The target is a bacterial hydrogenase maturation protease, or possibly one domain of it: MKTIIIGLGNPILSDDSVGIKVARKIKERVKSQANISIDIIEAYAGGIRLMDELVGYDRAFIVDAMVTKDNTPGAIRSLSFSDLISTRNMVCAHDMNLPTAIEMGRMLGMRLPSEIRIWGIEAADVETFGEELTEDVAKAVPLAVERVMDELRNEGRQL

The starting binder is a nanobody (VHH) of 122 residues: QVQLQESGGGLVQPGGSLTLSCAASGYTSNIIFIGWFRQAPGKENEGVAAILMRDGSATYADSVKGRFTISRDNAKDTVYLRMNSLKPEDTAIYYCASYAWDDDLGEPDYYWGQGTQVTVSS

The predicted pose of the binder on its target:
Amino acid sequence: MKTIIIGLGNPILSDDSVGIKVARKIKERVKSQANISIDIIEAYAGGIRLMDELVGYDRAFIVDAMVTKDNTPGAIRSLSFSDLISTRNMVCAHDMNLPTAIEMGRMLGMRLPSEIRIWGIEAADVETFGEELTEDVAKAVPLAVERVMDELRNEGRQL
Amino acid sequence: QVQLQESGGGLVQPGGSLTLSCAASGYTSNIIFIGWFRQAPGKENEGVAAILMRDGSATYADSVKGRFTISRDNAKDTVYLRMNSLKPEDTAIYYCASYAWDDDLGEPDYYWGQGTQVTVSS
């Protein structure tokens, strides 16, 4: 099973960097685990560009900032691919035409993951230039790391 | 629902060109992307090219990259597949399909045209 973990965001727009920071921490956690076949990357665009990064993987775990009307900074929401297909609303801060891009790639014969899971972290500030997270979003980072790591260990289970 | 009408198929020499057209009508506002598929005798249906209706972004199967171009008119009611440098292995029935939101399913689904034959004679 070949897994990719993607931190999606903009590293210089405050809370819009949260997915990237989660990915960086996961990368540090797995450095000493040579028996794990995973790739961990940062990505800065959604849509077809993000879909291109998924080609050849069996599972994809994506972490991104989320902006909703609920305004609960630091809240973590886990979404499966089927959850994204059934809504027309943007769930995350970046271009979340990912379900569309995946369907386009699959129809064209690209080998794309059969399992895609997304963790959205509710952001407080995605407009201020800077690398720092706001307090509630920063507190969410270690929690999001644990959730992604738990799912990574859940090999062969589709929950 | 959306309705699709294809045209432009025919017989062409190897190395030749054809342009297929797909006219969309009905509930076209629900269309997410339009794609071309093809089915050769004895083979499975395969996707060839797709164009996203929102911004015109196009994606291609590896077997046709650099030879085929998908595009649309400004009114977004006709999608074209320009096929250059045609090879005998491009011989197939070509289908236009829309990937569009289906309110009854609560998710997108494919809606198909009738197909048009493309034959590349050796």
């Amino acid at each position: 099973m070949k897994t990719i973990i993607i931190g999606l965001g903009n590293p210089i727009l405050s809370d819009d960097s949260v997915g990237i920071k989660v990915a960086r921490k996961i990368k540090e956690r797995v450095k000493s685990q040579a028996n794990i076949s995973i790739d961990i990357i940062e990505a800065y665009a959604g849509g077809i560009r993000l879909m291109d990064e998924l080609v050849g993987y069996d599972r994809a775990f994506i972490v991104d900032a989320m902006v909703t009307k609920d305004n609960t900074p630091g809240a973590i929401r886990s979404l499966s691919f089927s959850d994204l297909i059934s809504t027309r609303n943007m769930v995350c801060a970046h271009d979340m035409n990912l379900p569309t891009a995946i369907e386009m790639g699959r129809m064209l014969g690209m080998r794309l993951p059969s399992e895609i899971r997304i963790w959205g972290i509710e952001a407080a500030d995605v407009e201020t230039f800077g690398e720092e997270l706001t307090e509630d979003v920063a507190k969410a980072v270690p929690l999001a790391v644990e959730r992604v790591m738990d799912e990574l260990r859940n090999e062969g289970r589709q929950l | 629902q959306v309705q699709l009408q294809e045209s432009g198929g025919g017989l062409v020499q190897p190395g030749g060109s054809l342009t297929l057209s797909c006219a969309a009508s009905g509930y076209t506002s629900n269309i997410i992307f339009i794609g071309w598929f093809r089915q050769a005798p004895g083979k499975e249906n395969e996707g060839v090219a797709a164009i996203l209706m929102r911004d015109g972004s196009a994606t291609y199967a590896d077997s046709v990259k650099g030879r085929f171009t998908i595009s649309r008119d400004n009114a977004k009611d006709t999608v074209y597949l320009r096929m250059n440098s045609l090879k005998p292995e491009d011989t197939a029935i070509y289908y236009c399909a829309s990937y569009a939101w289906d309110d009854d399913l609560g998710e997108p689904d494919y809606y198909w045209g009738q197909g048009t034959q493309v034959t590349v004679s050796s």

The site centres on a helical stretch of the target that presents T100, E103, M104, M107 and L108. At the outset, binder F33 lies against the first four of these, CDR2 covers M104, M107 and L108, and framework residues F37 and G47 meet M107. From CDR3, Y99 and Y110 contact target E103, while W101 and D103 reach R88 in a target loop. Residues are numbered sequentially along each chain, not by an antibody scheme.

Nothing here is measured in a laboratory: the structures are predicted, and each effect is judged by a computed score for the interface.

## Variant 1: S57D

With S57D in CDR2, predicted binding is improved. The serine only grazes target I48 and M104, and the aspartate does the same. Nearby, binder T59 gains a contact with M104, which may reflect a small settling of the loop, but the contacts at position 57 do not explain the gain. The edit is carried forward in the running best.

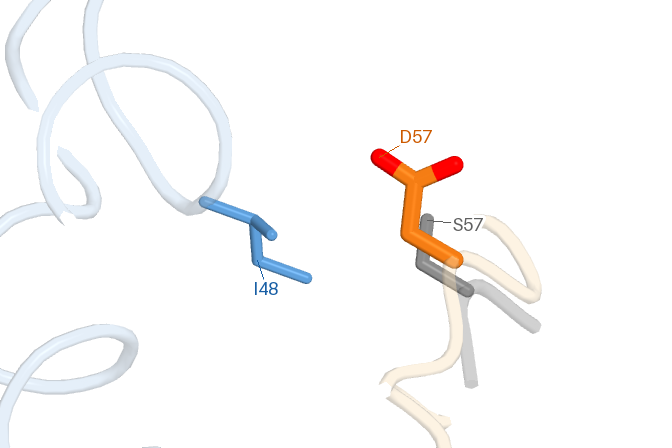
S57D beside target I48, with the old side chain in gray, the new one in orange and the target in blue. Throughout, dashed lines are the polar contacts of just the one model drawn; the text counts only contacts that most of the models share.

## Variant 2: I32F, F33L, A58L, Y99I

Combining I32F, F33L, A58L and Y99I gives a design far inferior by the score, with no reliable binding pose. In the running best, binder I32 rests on target T100, F33 spans four helix residues, A58 brushes I48 and Y99 lies against E103. Replacing two aromatic rings with smaller aliphatic groups plausibly leaves the helix poorly covered, although the four edits cannot be separated. None is kept.

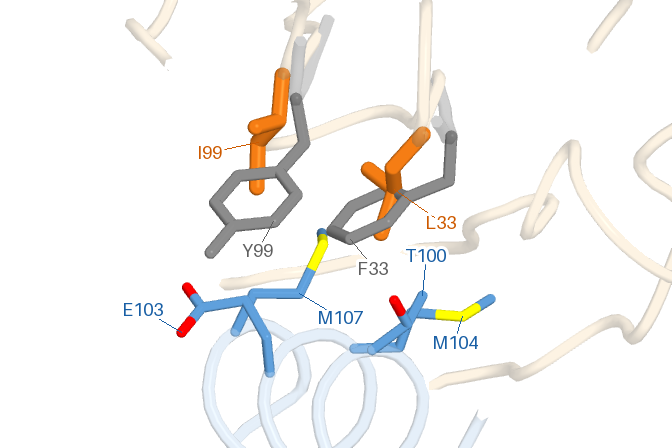
F33L and Y99I laid onto the earlier pose, with target T100, E103, M104 and M107.

## Variant 3: Y110K

Y110K, in CDR3, greatly reduces predicted binding. The tyrosine both hydrogen-bonds to target E103 and packs against it, whereas the lysine variant cannot be placed with confidence. Lysine might seem a natural partner for glutamate, but a flexible charged chain apparently cannot replace a rigid ring that carries its own hydrogen-bond donor. Y110 stays.

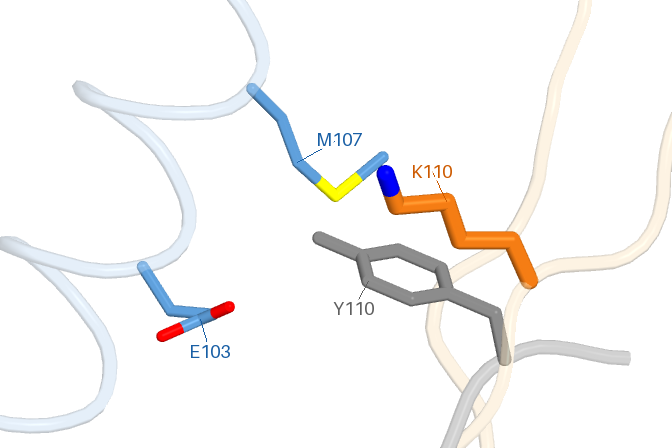
Y110K near target E103 and M107.

## Variant 4: F33S, L52R, T59L, Y110L

The edits F33S, L52R, T59L and Y110L together leave predicted binding much reduced, and the pose becomes uncertain. The binder gives up its broad F33 contact and the hydrogen bond from Y110 to target E103. It also puts a charge where L52 meets the nonpolar M104, and reshapes the residue touching M104 and L108. Several of these changes could be costly, and the set is discarded.

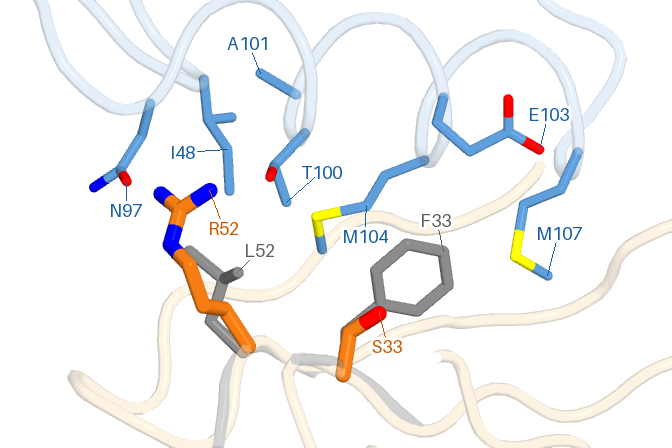
F33S and L52R laid onto the earlier pose, among target I48, N97, T100, A101, E103, M104 and M107.

## Variant 5: Y110S

Y110S is far inferior by the score and yields no dependable complex. Serine retains a hydroxyl, but holds it much closer to the backbone and has no ring to lay against target E103. Taken with the lysine result, this suggests that the position needs the reach and shape of tyrosine as well as a polar group. The running best stands.

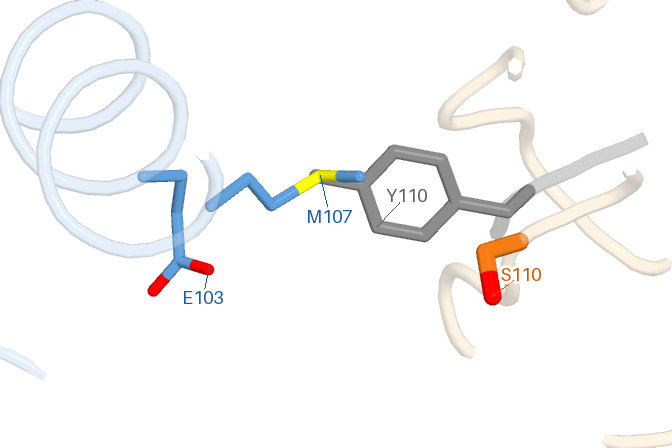
Y110S with target E103 and M107.

## Variant 6: T59S

Predicted binding is reduced by T59S in CDR2. Threonine packs against target M104 and L108, while serine makes only glancing contact with these and with I48 and M110. The edit removes a single methyl group, and because all four neighbours are hydrophobic, the likely cost is lost nonpolar packing. Threonine is retained.

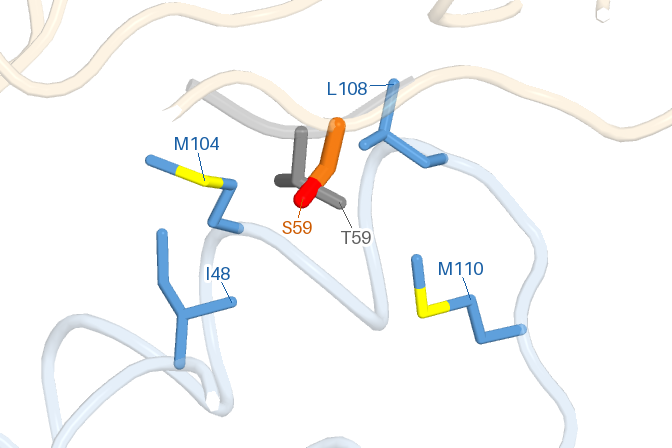
T59S facing target I48, M104, L108 and M110.

## Variant 7: F33L, I51L, L52I, Y99F

A variant carrying F33L, I51L, L52I and Y99F is greatly inferior by the score, and its placement on the target is unresolved. Each edit looks conservative, yet together they alter three residues that touch target M104 and remove the hydroxyl from the ring beside E103. F33L also appeared in variant 2, which makes it a suspect without isolating it. All four are dropped.

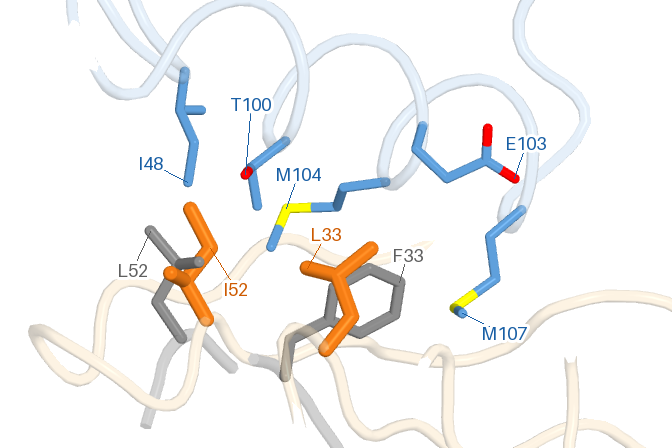
F33L and L52I against target I48, T100, E103, M104 and M107.

## Variant 8: F33M, G35R, Y99N, Y110F

With F33M, G35R, Y99N and Y110F, predicted binding is sharply reduced and no credible pose emerges. Binder G35 lies just within reach of target M107, so arginine there may crowd the helix. The other edits remove the rings at binder positions 33 and 99 and the hydroxyl that bonds to target E103. Their individual costs are unknown, and the running best is unaltered.

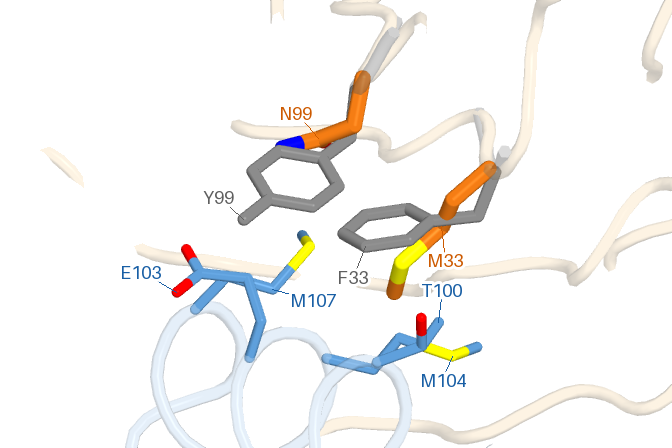
F33M and Y99N laid onto the earlier pose, beside target T100, E103, M104 and M107.

## Variant 9: D103E

D103E, in the binder's CDR3, leaves predicted binding essentially unchanged. Although this aspartate forms a salt bridge with target R88 in the starting model, it has no consistent contact in the running best, and neither does the glutamate. Lengthening an unengaged side chain while preserving its charge would be expected to matter little. The edit is not adopted.

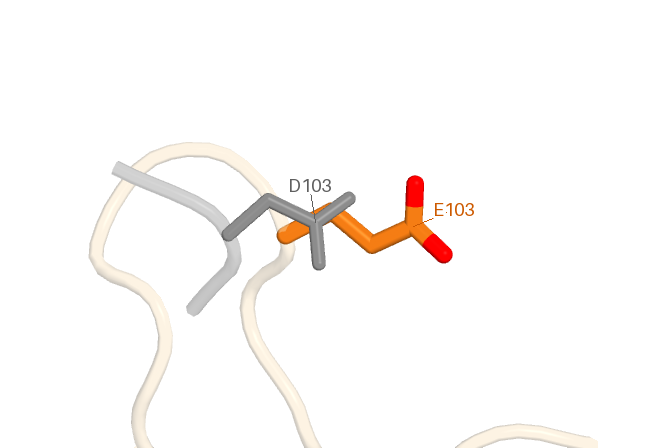
D103E, with no target residue close enough to be drawn.

## Variant 10: A50W

A50W in CDR2 makes the design far inferior by the score. The alanine methyl group sits directly against target M104 and M107, and with tryptophan there is no longer a trustworthy pose. A large indole probably cannot fit without pushing the helix away, however well its chemistry suits methionine. Alanine remains.

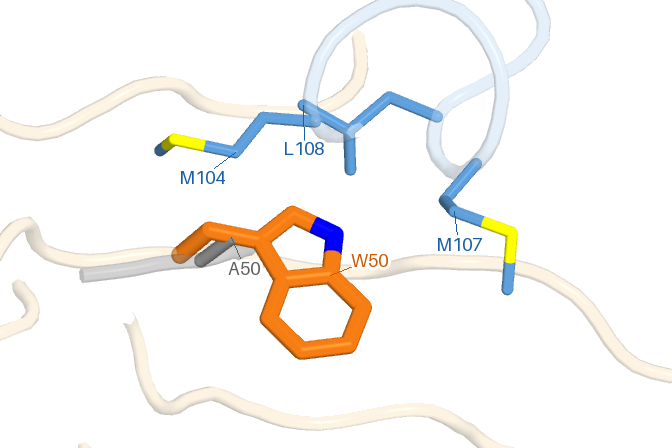
A50W at target M104, M107 and L108.

## Variant 11: L52I, A100V, P108A, Y110F

Predicted binding is heavily reduced when L52I, A100V, P108A and Y110F are made together, and the model finds no convincing arrangement. Binder A100 and P108 have no regular target contacts at this stage, though proline may help shape CDR3. L52I changes the branching against target M104, and Y110F removes the hydrogen bond to E103. That lost bond is a plausible but unisolated cause. The variant is set aside.

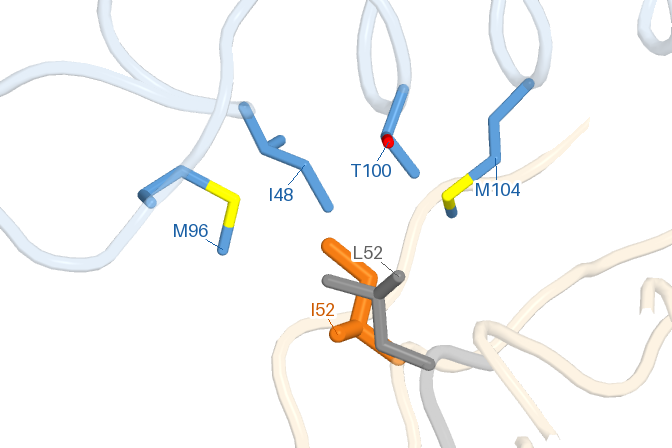
L52I near target I48, M96, T100 and M104.

## Variant 12: A100V

On its own, A100V is about level with the running best by the score. Neither alanine nor valine makes lasting contact with the target from this CDR3 position. The edit is therefore unlikely to account for the previous result by itself, but it offers no advantage and is not carried forward.

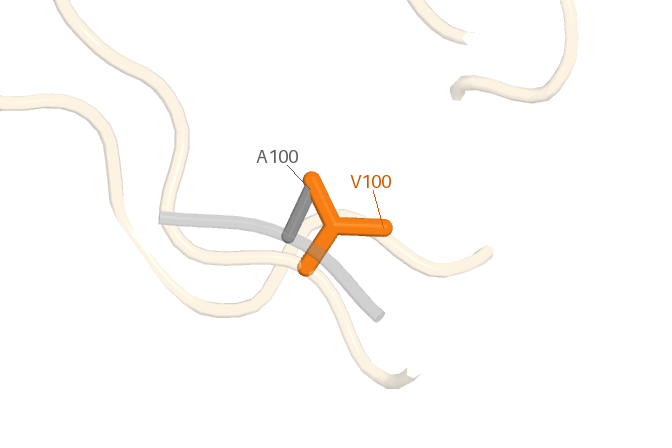
A100V, which has no target residue near enough to show.

## Variant 13: L52N

L52N brings a large reduction in predicted binding, leaving the pose undetermined. Binder L52 packs against target M104, and asparagine substitutes a polar amide of roughly similar size. The likely lesson is that this surface needs a hydrophobic partner, since a buried amide must shed water and gets little in return from methionine. The edit is rejected.

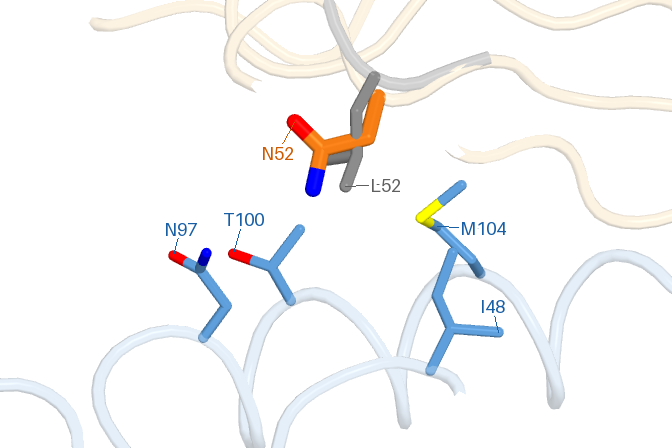
L52N laid onto the earlier pose, with target I48, N97, T100 and M104.

## Variant 14: T59I

T59I is superior by the score. Isoleucine preserves the threonine's contacts with target M104 and L108 and adds packing against I48. It keeps the branch at the beta carbon while exchanging a hydroxyl for more hydrocarbon. The order of serine, threonine and isoleucine suggests that this patch rewards fuller nonpolar coverage. The variant becomes the running best.

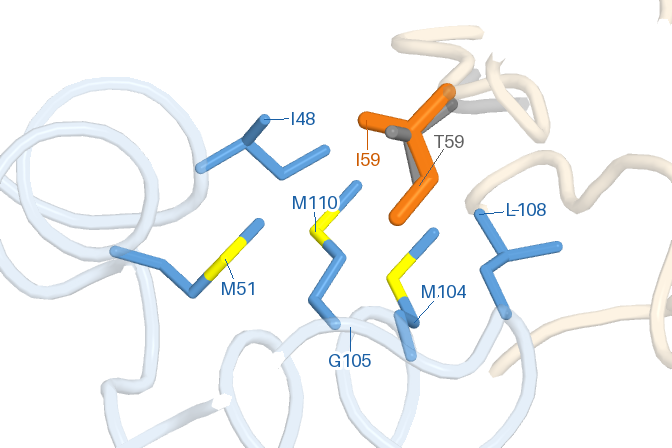
T59I among target I48, M51, M104, G105, L108 and M110.

## Variant 15: I32Y, L52I, Y99W, E107V

Making I32Y, L52I, Y99W and E107V together improves predicted binding. Binder Y32 keeps the contact with target T100, adds one with M90 and hydrogen-bonds to the backbone of R88. W99 still meets E103 but also covers M90 and T100. I52 adds N97 to the I48 and M104 contacts that leucine had by this stage, and V107 lightly touches I85 and S86, where glutamate had no stable contact.

Elsewhere, binder N30 and D55 gain hydrogen bonds to target R88 and N97 respectively, and R54 packs against M96, while the backbone hydrogen bond between binder G47 and target M107 is lost. The larger aromatics appear to extend the interface onto the target's loops, but no single edit can be credited. L52I is evidently tolerated here, despite its presence in variants 7 and 11. All four edits enter the running best.

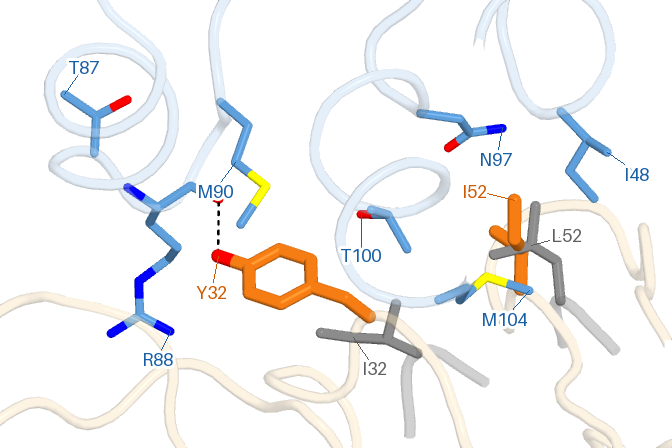
L52I and I32Y with target I48, T87, R88, M90, N97, T100 and M104.

## Variant 16: D57Y, W101I, D103R, G106L

The combination of D57Y, W101I, D103R and G106L is far inferior by the score, and the binder shifts on the target. Y57 gains packing against target I48 and R49 and a hydrogen bond to D52. However, I101 only brushes N97, whereas tryptophan lay along S86, T87 and R88. Binder R103 loses the salt bridge to R88 that aspartate makes in the running best, and L106, like the glycine before it, makes only faint contacts.

Binder Y32 moves from target R88 and M90 to I48 and N97, and N30 also loses its bond to R88. The new contacts apparently fail to compensate for releasing this loop, and the edits are not kept.

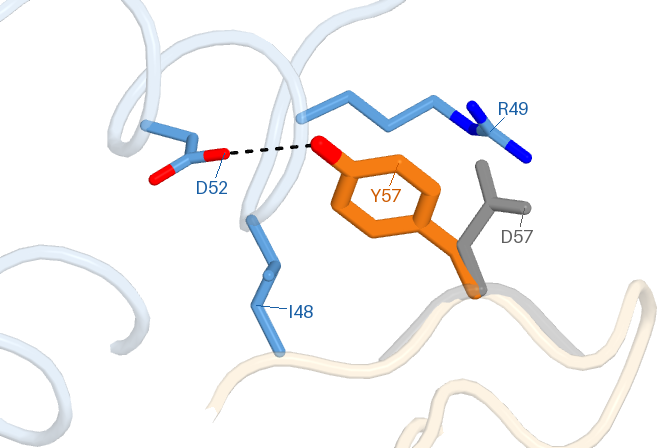
D57Y near target I48, R49 and D52, with the old binder laid onto the new pose.

## The final design

Variant 15 is the best overall, carrying I32Y, L52I, S57D, T59I, Y99W and E107V. It is far superior to the start by the score, and its interface is predicted with confidence.

Its sequence is: QVQLQESGGGLVQPGGSLTLSCAASGYTSNIYFIGWFRQAPGKENEGVAAIIMRDGDAIYADSVKGRFTISRDNAKDTVYLRMNSLKPEDTAIYYCASWAWDDDLGVPDYYWGQGTQVTVSS

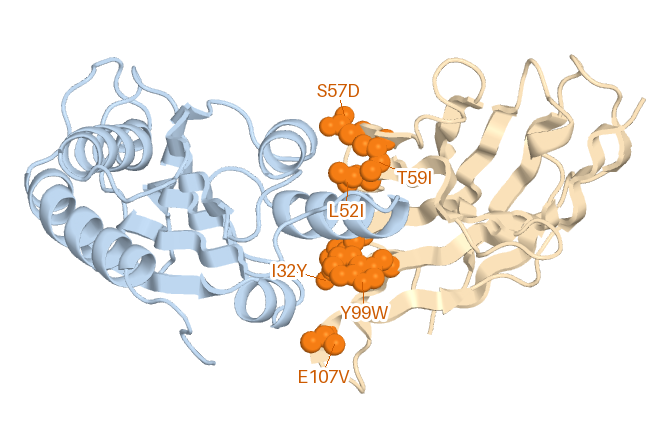
The final complex, with the target in pale blue, the binder in pale orange and the side chains that differ from the start as orange spheres.

The predictions favor a close hydrophobic fit over target M104 and M107. The binder supplies this with aromatic F33 and F37, a small A50, a branched nonpolar residue at 52, and I59, which in the final model reaches I48, M51, M104 and L108. Beside target E103, they favor Y110 for its combined packing and hydrogen bond.

At the edges, the best model uses large aromatics at binder positions 32 and 99 to cover target M90 and T100. It holds R88 through N30, Y32, W101 and acidic D103, and hydrogen-bonds to N97 through R54 and D55. Aspartate is preferred to serine at binder position 57, for reasons that remain unclear.

The predictions argue against bulk at binder position 50, a polar residue at 52, a smaller one at 59, and lysine or serine at 110. Replacing F33 or stripping away the R88 contacts also looks risky, although that evidence comes only from combined edits.